Engineer: The target is a stretch of fungal serine/threonine-protein phosphatase 5, and the site is a mostly helical surface. The binder is an antibody Fv.

Target: MSSSNETRTSIEIAEEIKKQANTLFAEKKYLKAIEEYTKAIELNPNVPAYYTNRAQCYILTEGYGAAIM

Starting binder: VH: QVHLVQSGSELKKPGASVKVSCKASGYTLTVYDIKWVRQAPGQGLEWMGWIFTGSGKTAYAQGFTGRFVFSLDTSVDTAFLEISSLKTEDTGIYYCATHPHSGSPLAGDPGFYLRVWGRGTLVTVSS VL: QSVLTQPPSASGTPGQSVNISCSGSSSNDDDYIIYWYQQLPGTAPKLLIYRDDNRPSGVPDRFSGSKSDTSASLAISGLRSEDEADYYCATIDDDNYRHLFGGGTKLTVL

Analyst: All structures and binding outcomes here are computed, not measured. Numbering is sequential along each chain; H: and L: mark the heavy and light chains, and unprefixed residues are the target's. The site mixes nonpolar and aromatic residues (L31, Y58, Y64) with acids (E35, E42) and bases (K32, R54). The reference is the best design so far, initially the starting one.

Engineer: True or false: with W to F at position H:50 and G to S at H:108, predicted binding falls below the reference.

Analyst: True. H:S108 gains a backbone hydrogen bond to R54, but the smaller CDR-H2 ring loses L31 and T61, and H:D33 loses Y58. The missing packing probably outweighs the gain.

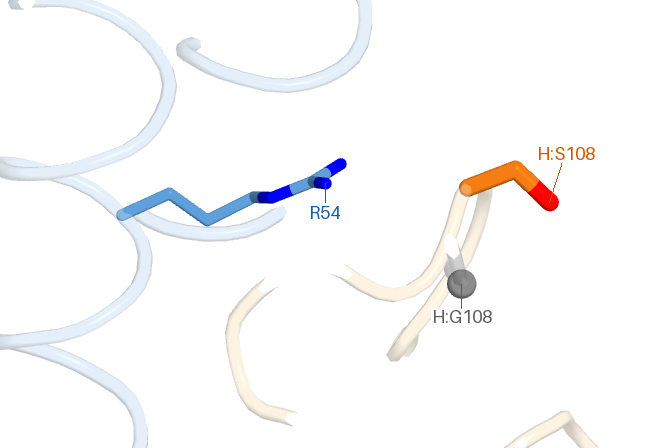
G to S at H:108 beside R54, with the old side chain gray, the new orange and target residues blue. In every panel, a dashed line is a polar contact in that particular model; some don't hold up in repeat predictions, and the text doesn't count them.

Engineer: Up, down or flat: what do L to F at H:29 and Y to F at L:97 do?

Analyst: Down, in the prediction. Neither residue at H:29 holds the target. In CDR-L3, L:F97 lacks the hydroxyl and keeps L31 and T61 but loses Y64, G65 and I68, suggesting that reach matters.

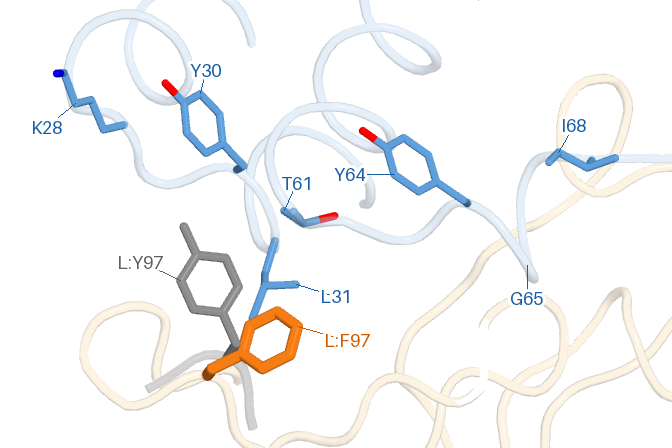
Y to F at L:97, with L31, T61 and Y64.

Engineer: Would Y to F at L:35 and Y to L at L:97 hurt the grip?

Analyst: Yes, it should weaken. Without its hydroxyl, L:F35 in CDR-L1 cannot hydrogen-bond to E35, and L:L97 retains only L31 and I68. Either loss could be responsible.

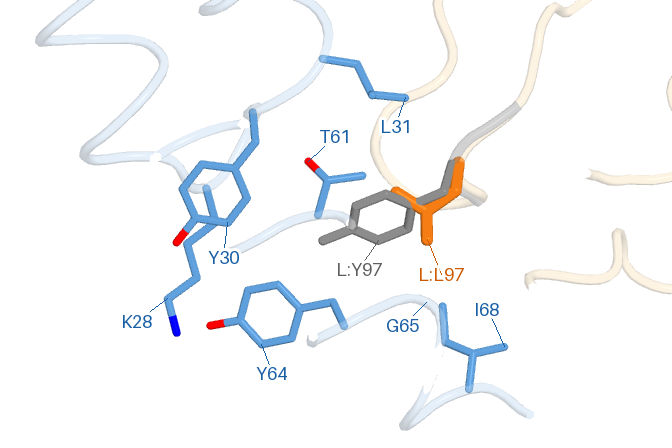
Y to L at L:97, with L31 and I68.

Engineer: True or false: I to Y at L:92 and Y to H at L:97 lower predicted binding.

Analyst: True, sharply, and no reliable pose emerges. L:I92 lies against L31 and K32, where tyrosine may be too bulky, while histidine makes L:97 smaller and more polar.

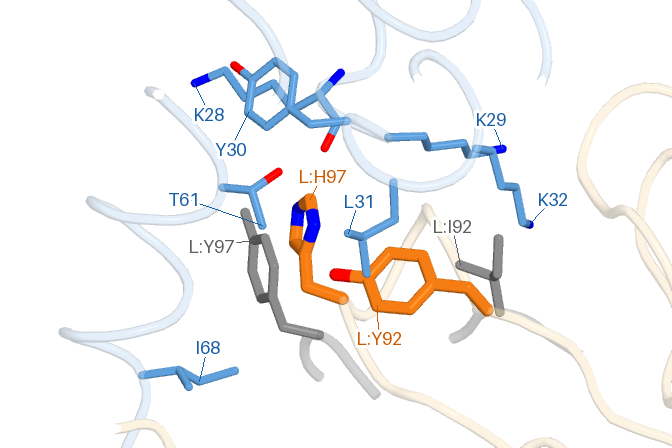
I to Y at L:92 and Y to H at L:97, overlaid on the earlier pose near L31 and K32.

Engineer: Up, down or flat for Y to L at L:35 and Y to S at L:97?

Analyst: Far down, computationally, with placement uncertain. The swaps remove both the hydroxyl that bonds to E35 and the ring covering the patch around Y64.

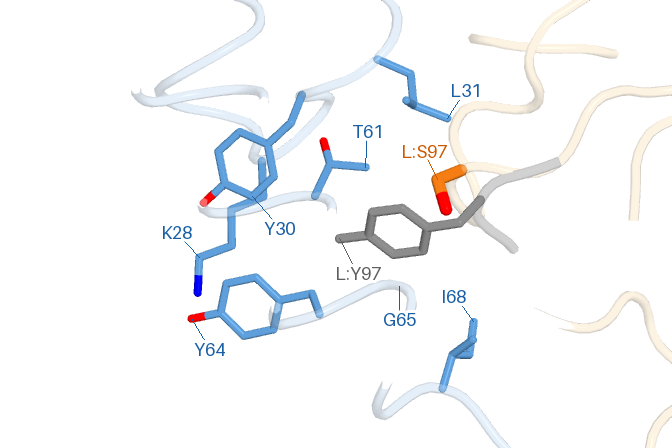
Y to S at L:97, overlaid on the earlier pose near T61 and Y64.

Engineer: Would D to W at H:109 and F to D at H:112, both in CDR-H3, hurt?

Analyst: Yes, binding is predicted to weaken. H:W109 adds packing on R54 and Y58. H:D112 keeps the contacts with L31 and E35, but brings negative charge beside that glutamate, a likely cost.

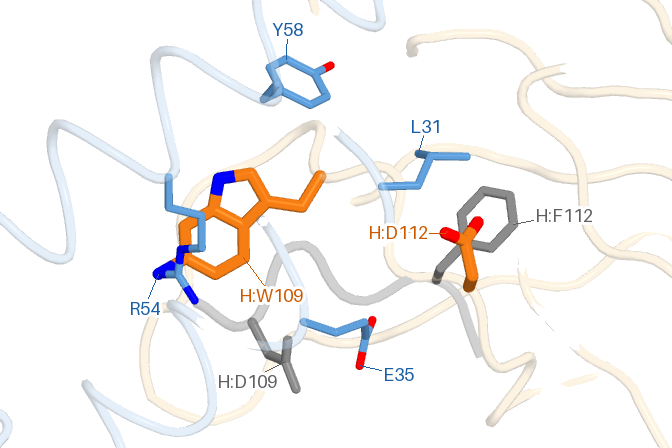
D to W at H:109 and F to D at H:112 near E35 and R54, with the old binder overlaid on the new pose.

Engineer: True or false: D to G at H:109 and N to E at L:54 leave predicted binding weaker.

Analyst: False; it improves, and this candidate becomes the reference. The contacts don't explain why. H:109 only grazes the target before and after, and L:E54 in CDR-L2, where asparagine had no steady contact, approaches the like-charged E42.

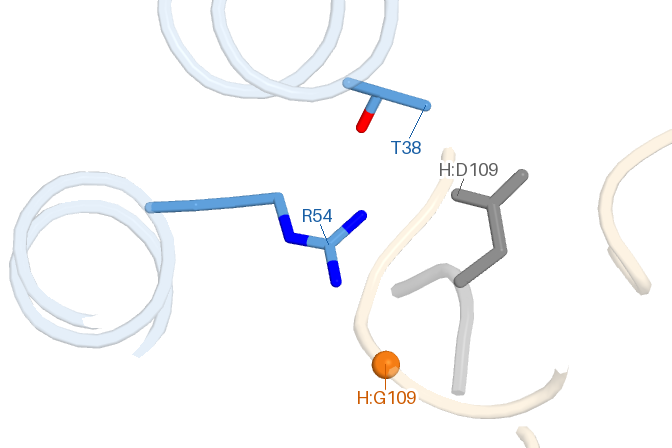
D to G at H:109, with T38 and R54.

Engineer: Up, down or flat for K to L at H:57 and F to Y at H:112?

Analyst: Down, by prediction, although H:L57 adds A66 and H:Y112 adds I34 to their old contacts. Losing lysine's positive charge near E62 might matter, but the contacts show no clear cause.

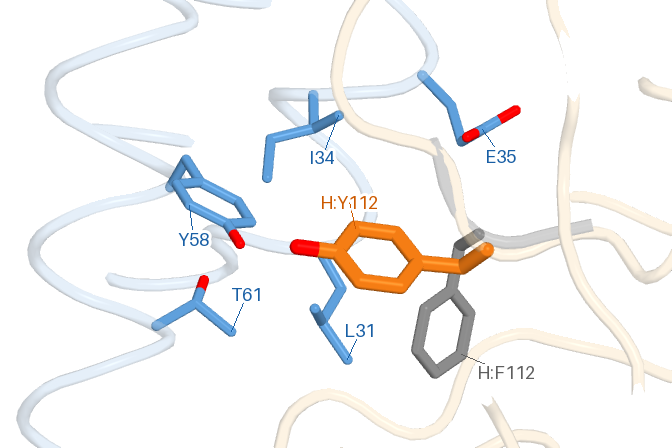
F to Y at H:112, with L31, I34 and E35.

Engineer: Would G to S at H:108 and Y to R at H:113 hurt?

Analyst: No, predicted binding improves, and both carry forward into the new reference. Where tyrosine only brushed E35, H:R113 in CDR-H3 forms salt bridges with E35 and E42, suiting this acidic patch. H:S108 bonds to R54 through the backbone, H:H101 engages E42, and L:R51 shifts from E42 to E36. The swaps share the credit.

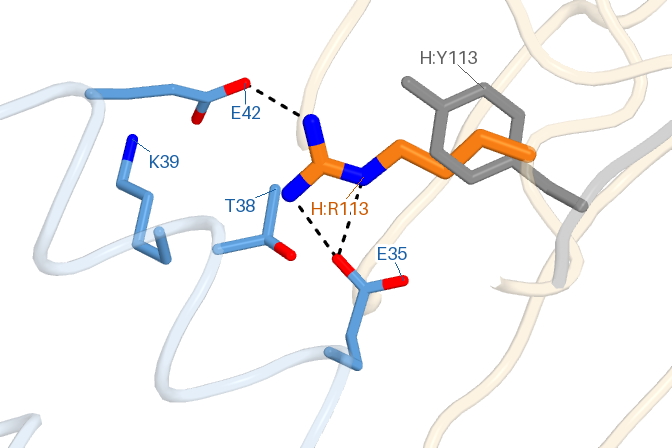
Y to R at H:113, with E35 and E42.

Engineer: True or false: I to T at L:33 and D to R at L:94 reduce predicted binding.

Analyst: True, greatly, and the pose becomes unreliable. L:D94 in CDR-L3 hydrogen-bonds to the backbone of Y30, L31 and K32. Arginine probably cannot replace it and puts positive charge between lysines. Threonine may also thin L:33's packing on K32, E35 and E36.

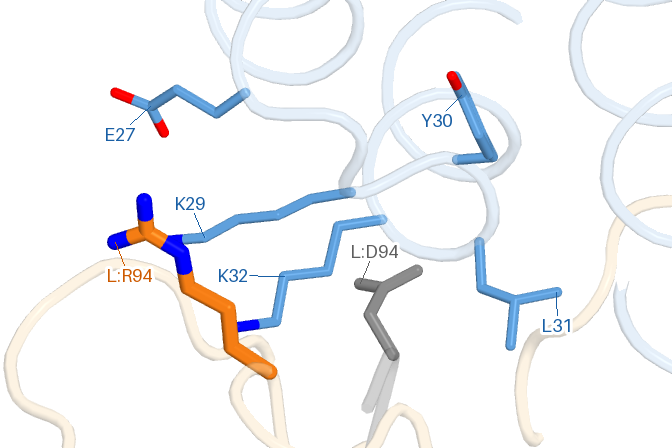
D to R at L:94, overlaid on the earlier pose near K29, Y30, L31 and K32.

Engineer: Up, down or flat for D to Q at H:33 and D to T at L:29?

Analyst: Down, as modelled. H:Q33 in CDR-H1 loses aspartate's hydrogen bond and packing with Y58, and H:W50 and H:F52 slip off T61. L:D29 only skims K32, so the heavy-chain swap seems the likelier cause.

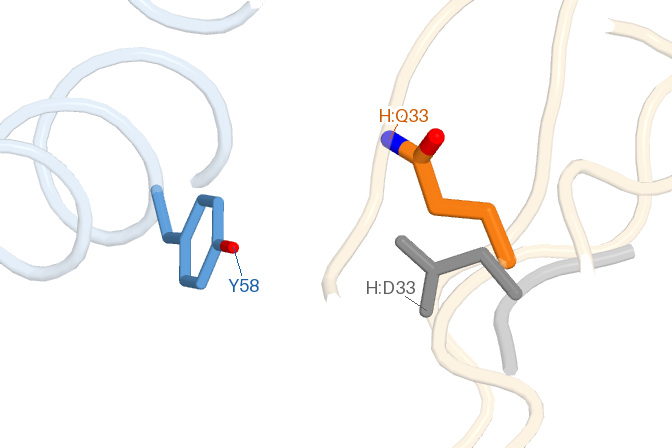
D to Q at H:33, with Y58.

Engineer: Would R to T at H:113 and Y to W at L:97 hurt?

Analyst: Yes, badly, by prediction. H:T113 hydrogen-bonds to E35 but gives up the salt bridges. L:W97 keeps T61 and Y64 and adds G65, so suspicion falls on the lost charge.

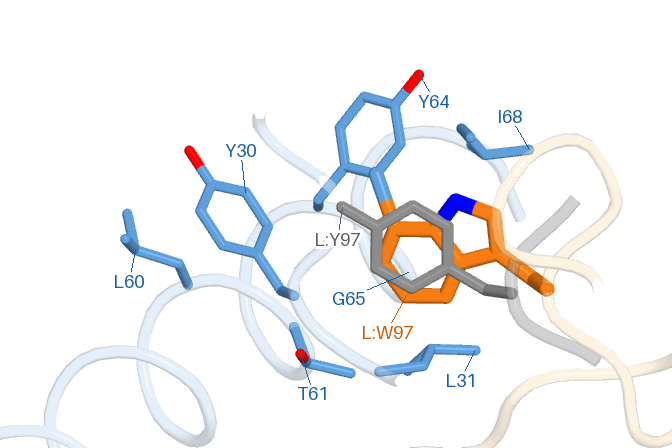
Y to W at L:97, with T61, Y64 and G65.

Engineer: True or false: L to V at H:106 and R to N at H:113 weaken predicted binding.

Analyst: True. Neutral H:N113 hardly reaches E35. The shorter H:V106 trades packing on Y51 and a backbone bond to R54 for a backbone bond to Y51.

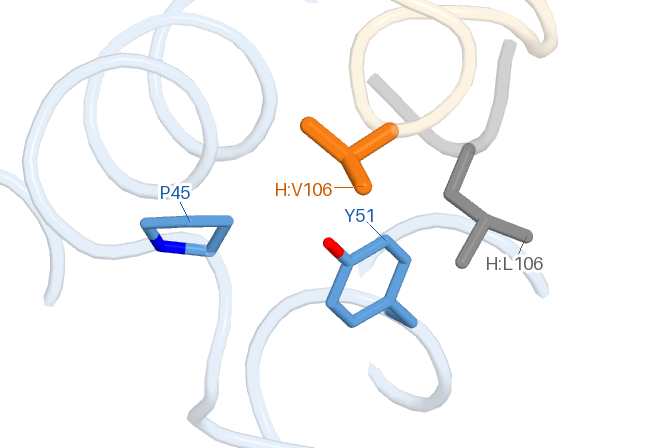
L to V at H:106, with P45 and Y51.

Engineer: Up, down or flat for S to E at H:108 and Y to W at L:97?

Analyst: About flat in the prediction, so the reference stays. H:E108 loses the bond to R54, while L:W97 spreads onto Y30, L31, G65 and I68. The effects may cancel, but tryptophan looks tolerable with H:R113 present.

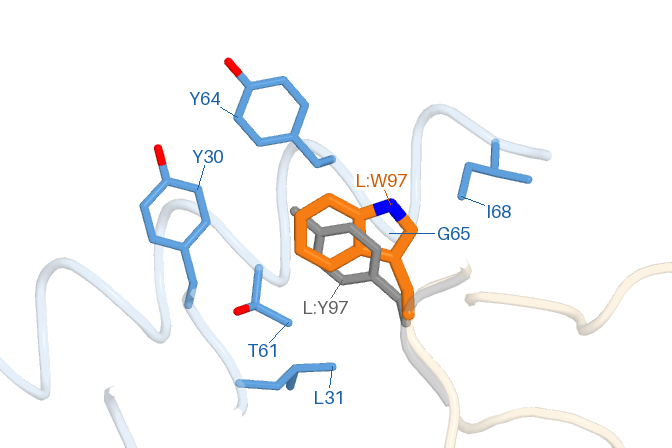
Y to W at L:97, with Y30, L31, Y64 and I68.

Engineer: Would A to G at H:107 and Y to S at L:97 hurt?

Analyst: Yes, a large loss is predicted. H:G107 drops its backbone bond to R54, perhaps through added flexibility, and little L:S97 leaves T61 and Y64 behind.

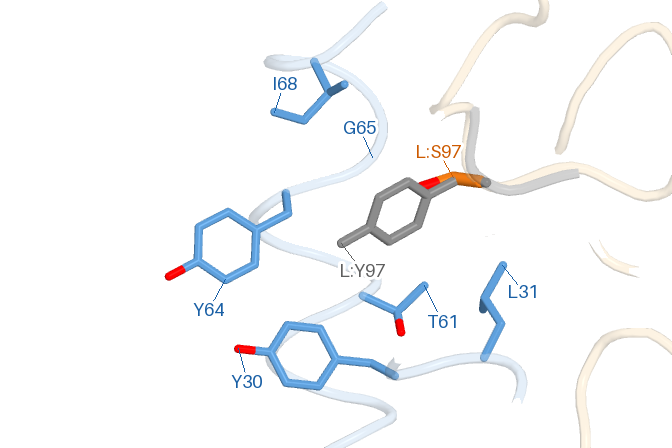
Y to S at L:97, with L31, T61 and Y64.

Engineer: True or false: Y to K at L:35 and R to F at L:98 lower predicted binding.

Analyst: True, steeply, with no trustworthy pose. Lysine might seem to suit E35, but flexible charge may be a poor substitute for a ring-held hydroxyl. L:R98 only grazes L31, though it could support CDR-L3.

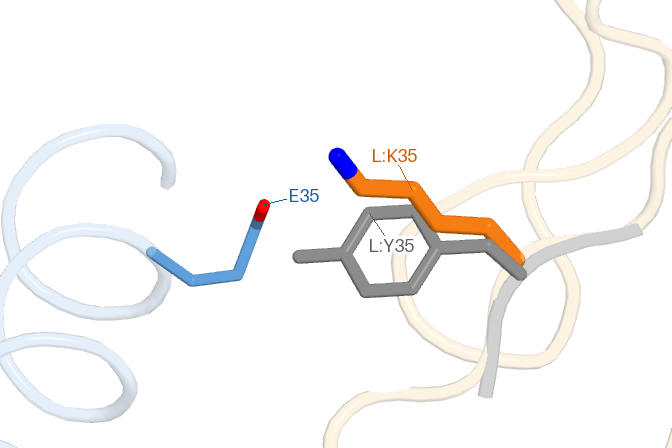
Y to K at L:35, overlaid on the earlier pose near E35.

Engineer: Up, down or flat for R to Y at H:113 and D to M at L:94?

Analyst: Far down, by prediction, and the complex is unresolved. Tyrosine cannot form salt bridges, and methionine cannot match aspartate's hydrogen bonds. Earlier references dock with H:Y113, which points to L:94 for the lost pose.

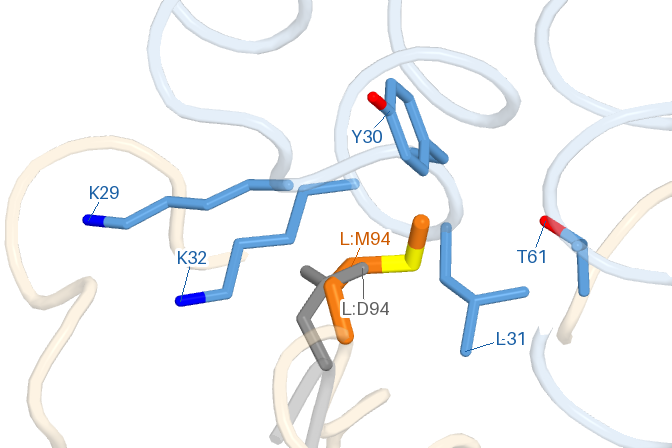
D to M at L:94, overlaid on the earlier pose near Y30, L31 and K32.

Engineer: Would G to N at H:111 and R to Y at H:113 hurt?

Analyst: Yes, the predicted drop is large. Where glycine just brushed I34, H:N111 packs against and bonds to T38. But H:Y113 merely rests on E35, and L:E54 loses a salt bridge to K39. The new contact apparently cannot repay the lost charge pairing.

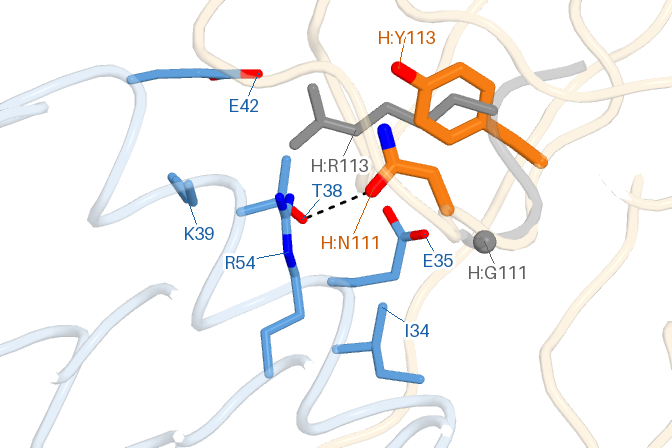
G to N at H:111 and R to Y at H:113, with E35, T38 and E42.

Engineer: Which design comes out best?

Analyst: The one carrying H:S108, H:G109, H:R113 and L:E54. It is predicted to bind far better than the start, with a confidently modelled interface.

Final binder: VH: QVHLVQSGSELKKPGASVKVSCKASGYTLTVYDIKWVRQAPGQGLEWMGWIFTGSGKTAYAQGFTGRFVFSLDTSVDTAFLEISSLKTEDTGIYYCATHPHSGSPLASGPGFRLRVWGRGTLVTVSS VL: QSVLTQPPSASGTPGQSVNISCSGSSSNDDDYIIYWYQQLPGTAPKLLIYRDDERPSGVPDRFSGSKSDTSASLAISGLRSEDEADYYCATIDDDNYRHLFGGGTKLTVL

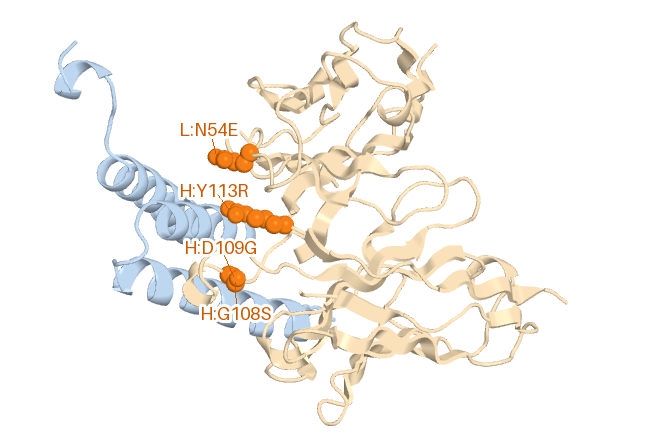
The final complex, with the target pale blue, the binder pale orange and changed side chains as orange spheres.

Engineer: What does this target want from a binder?

Analyst: The swaps come in pairs, so individual roles are inferred. The predictions favor arginine at H:113 for E35 and E42, aspartate at L:94 for the backbone from Y30 to K32, and tyrosine at L:35 for E35. They favor large aromatics around T61: tryptophan at H:50, and tyrosine or possibly tryptophan at L:97. H:D33 holds Y58, H:106 to H:108 hold R54 through backbone bonds, and isoleucines at L:33 and L:92 pack along K32.

They disfavor shrinking those aromatics, neutralizing H:113, replacing L:D94, or putting an acid beside E35. Extra packing is not expected to help when it comes at the expense of well-matched charges.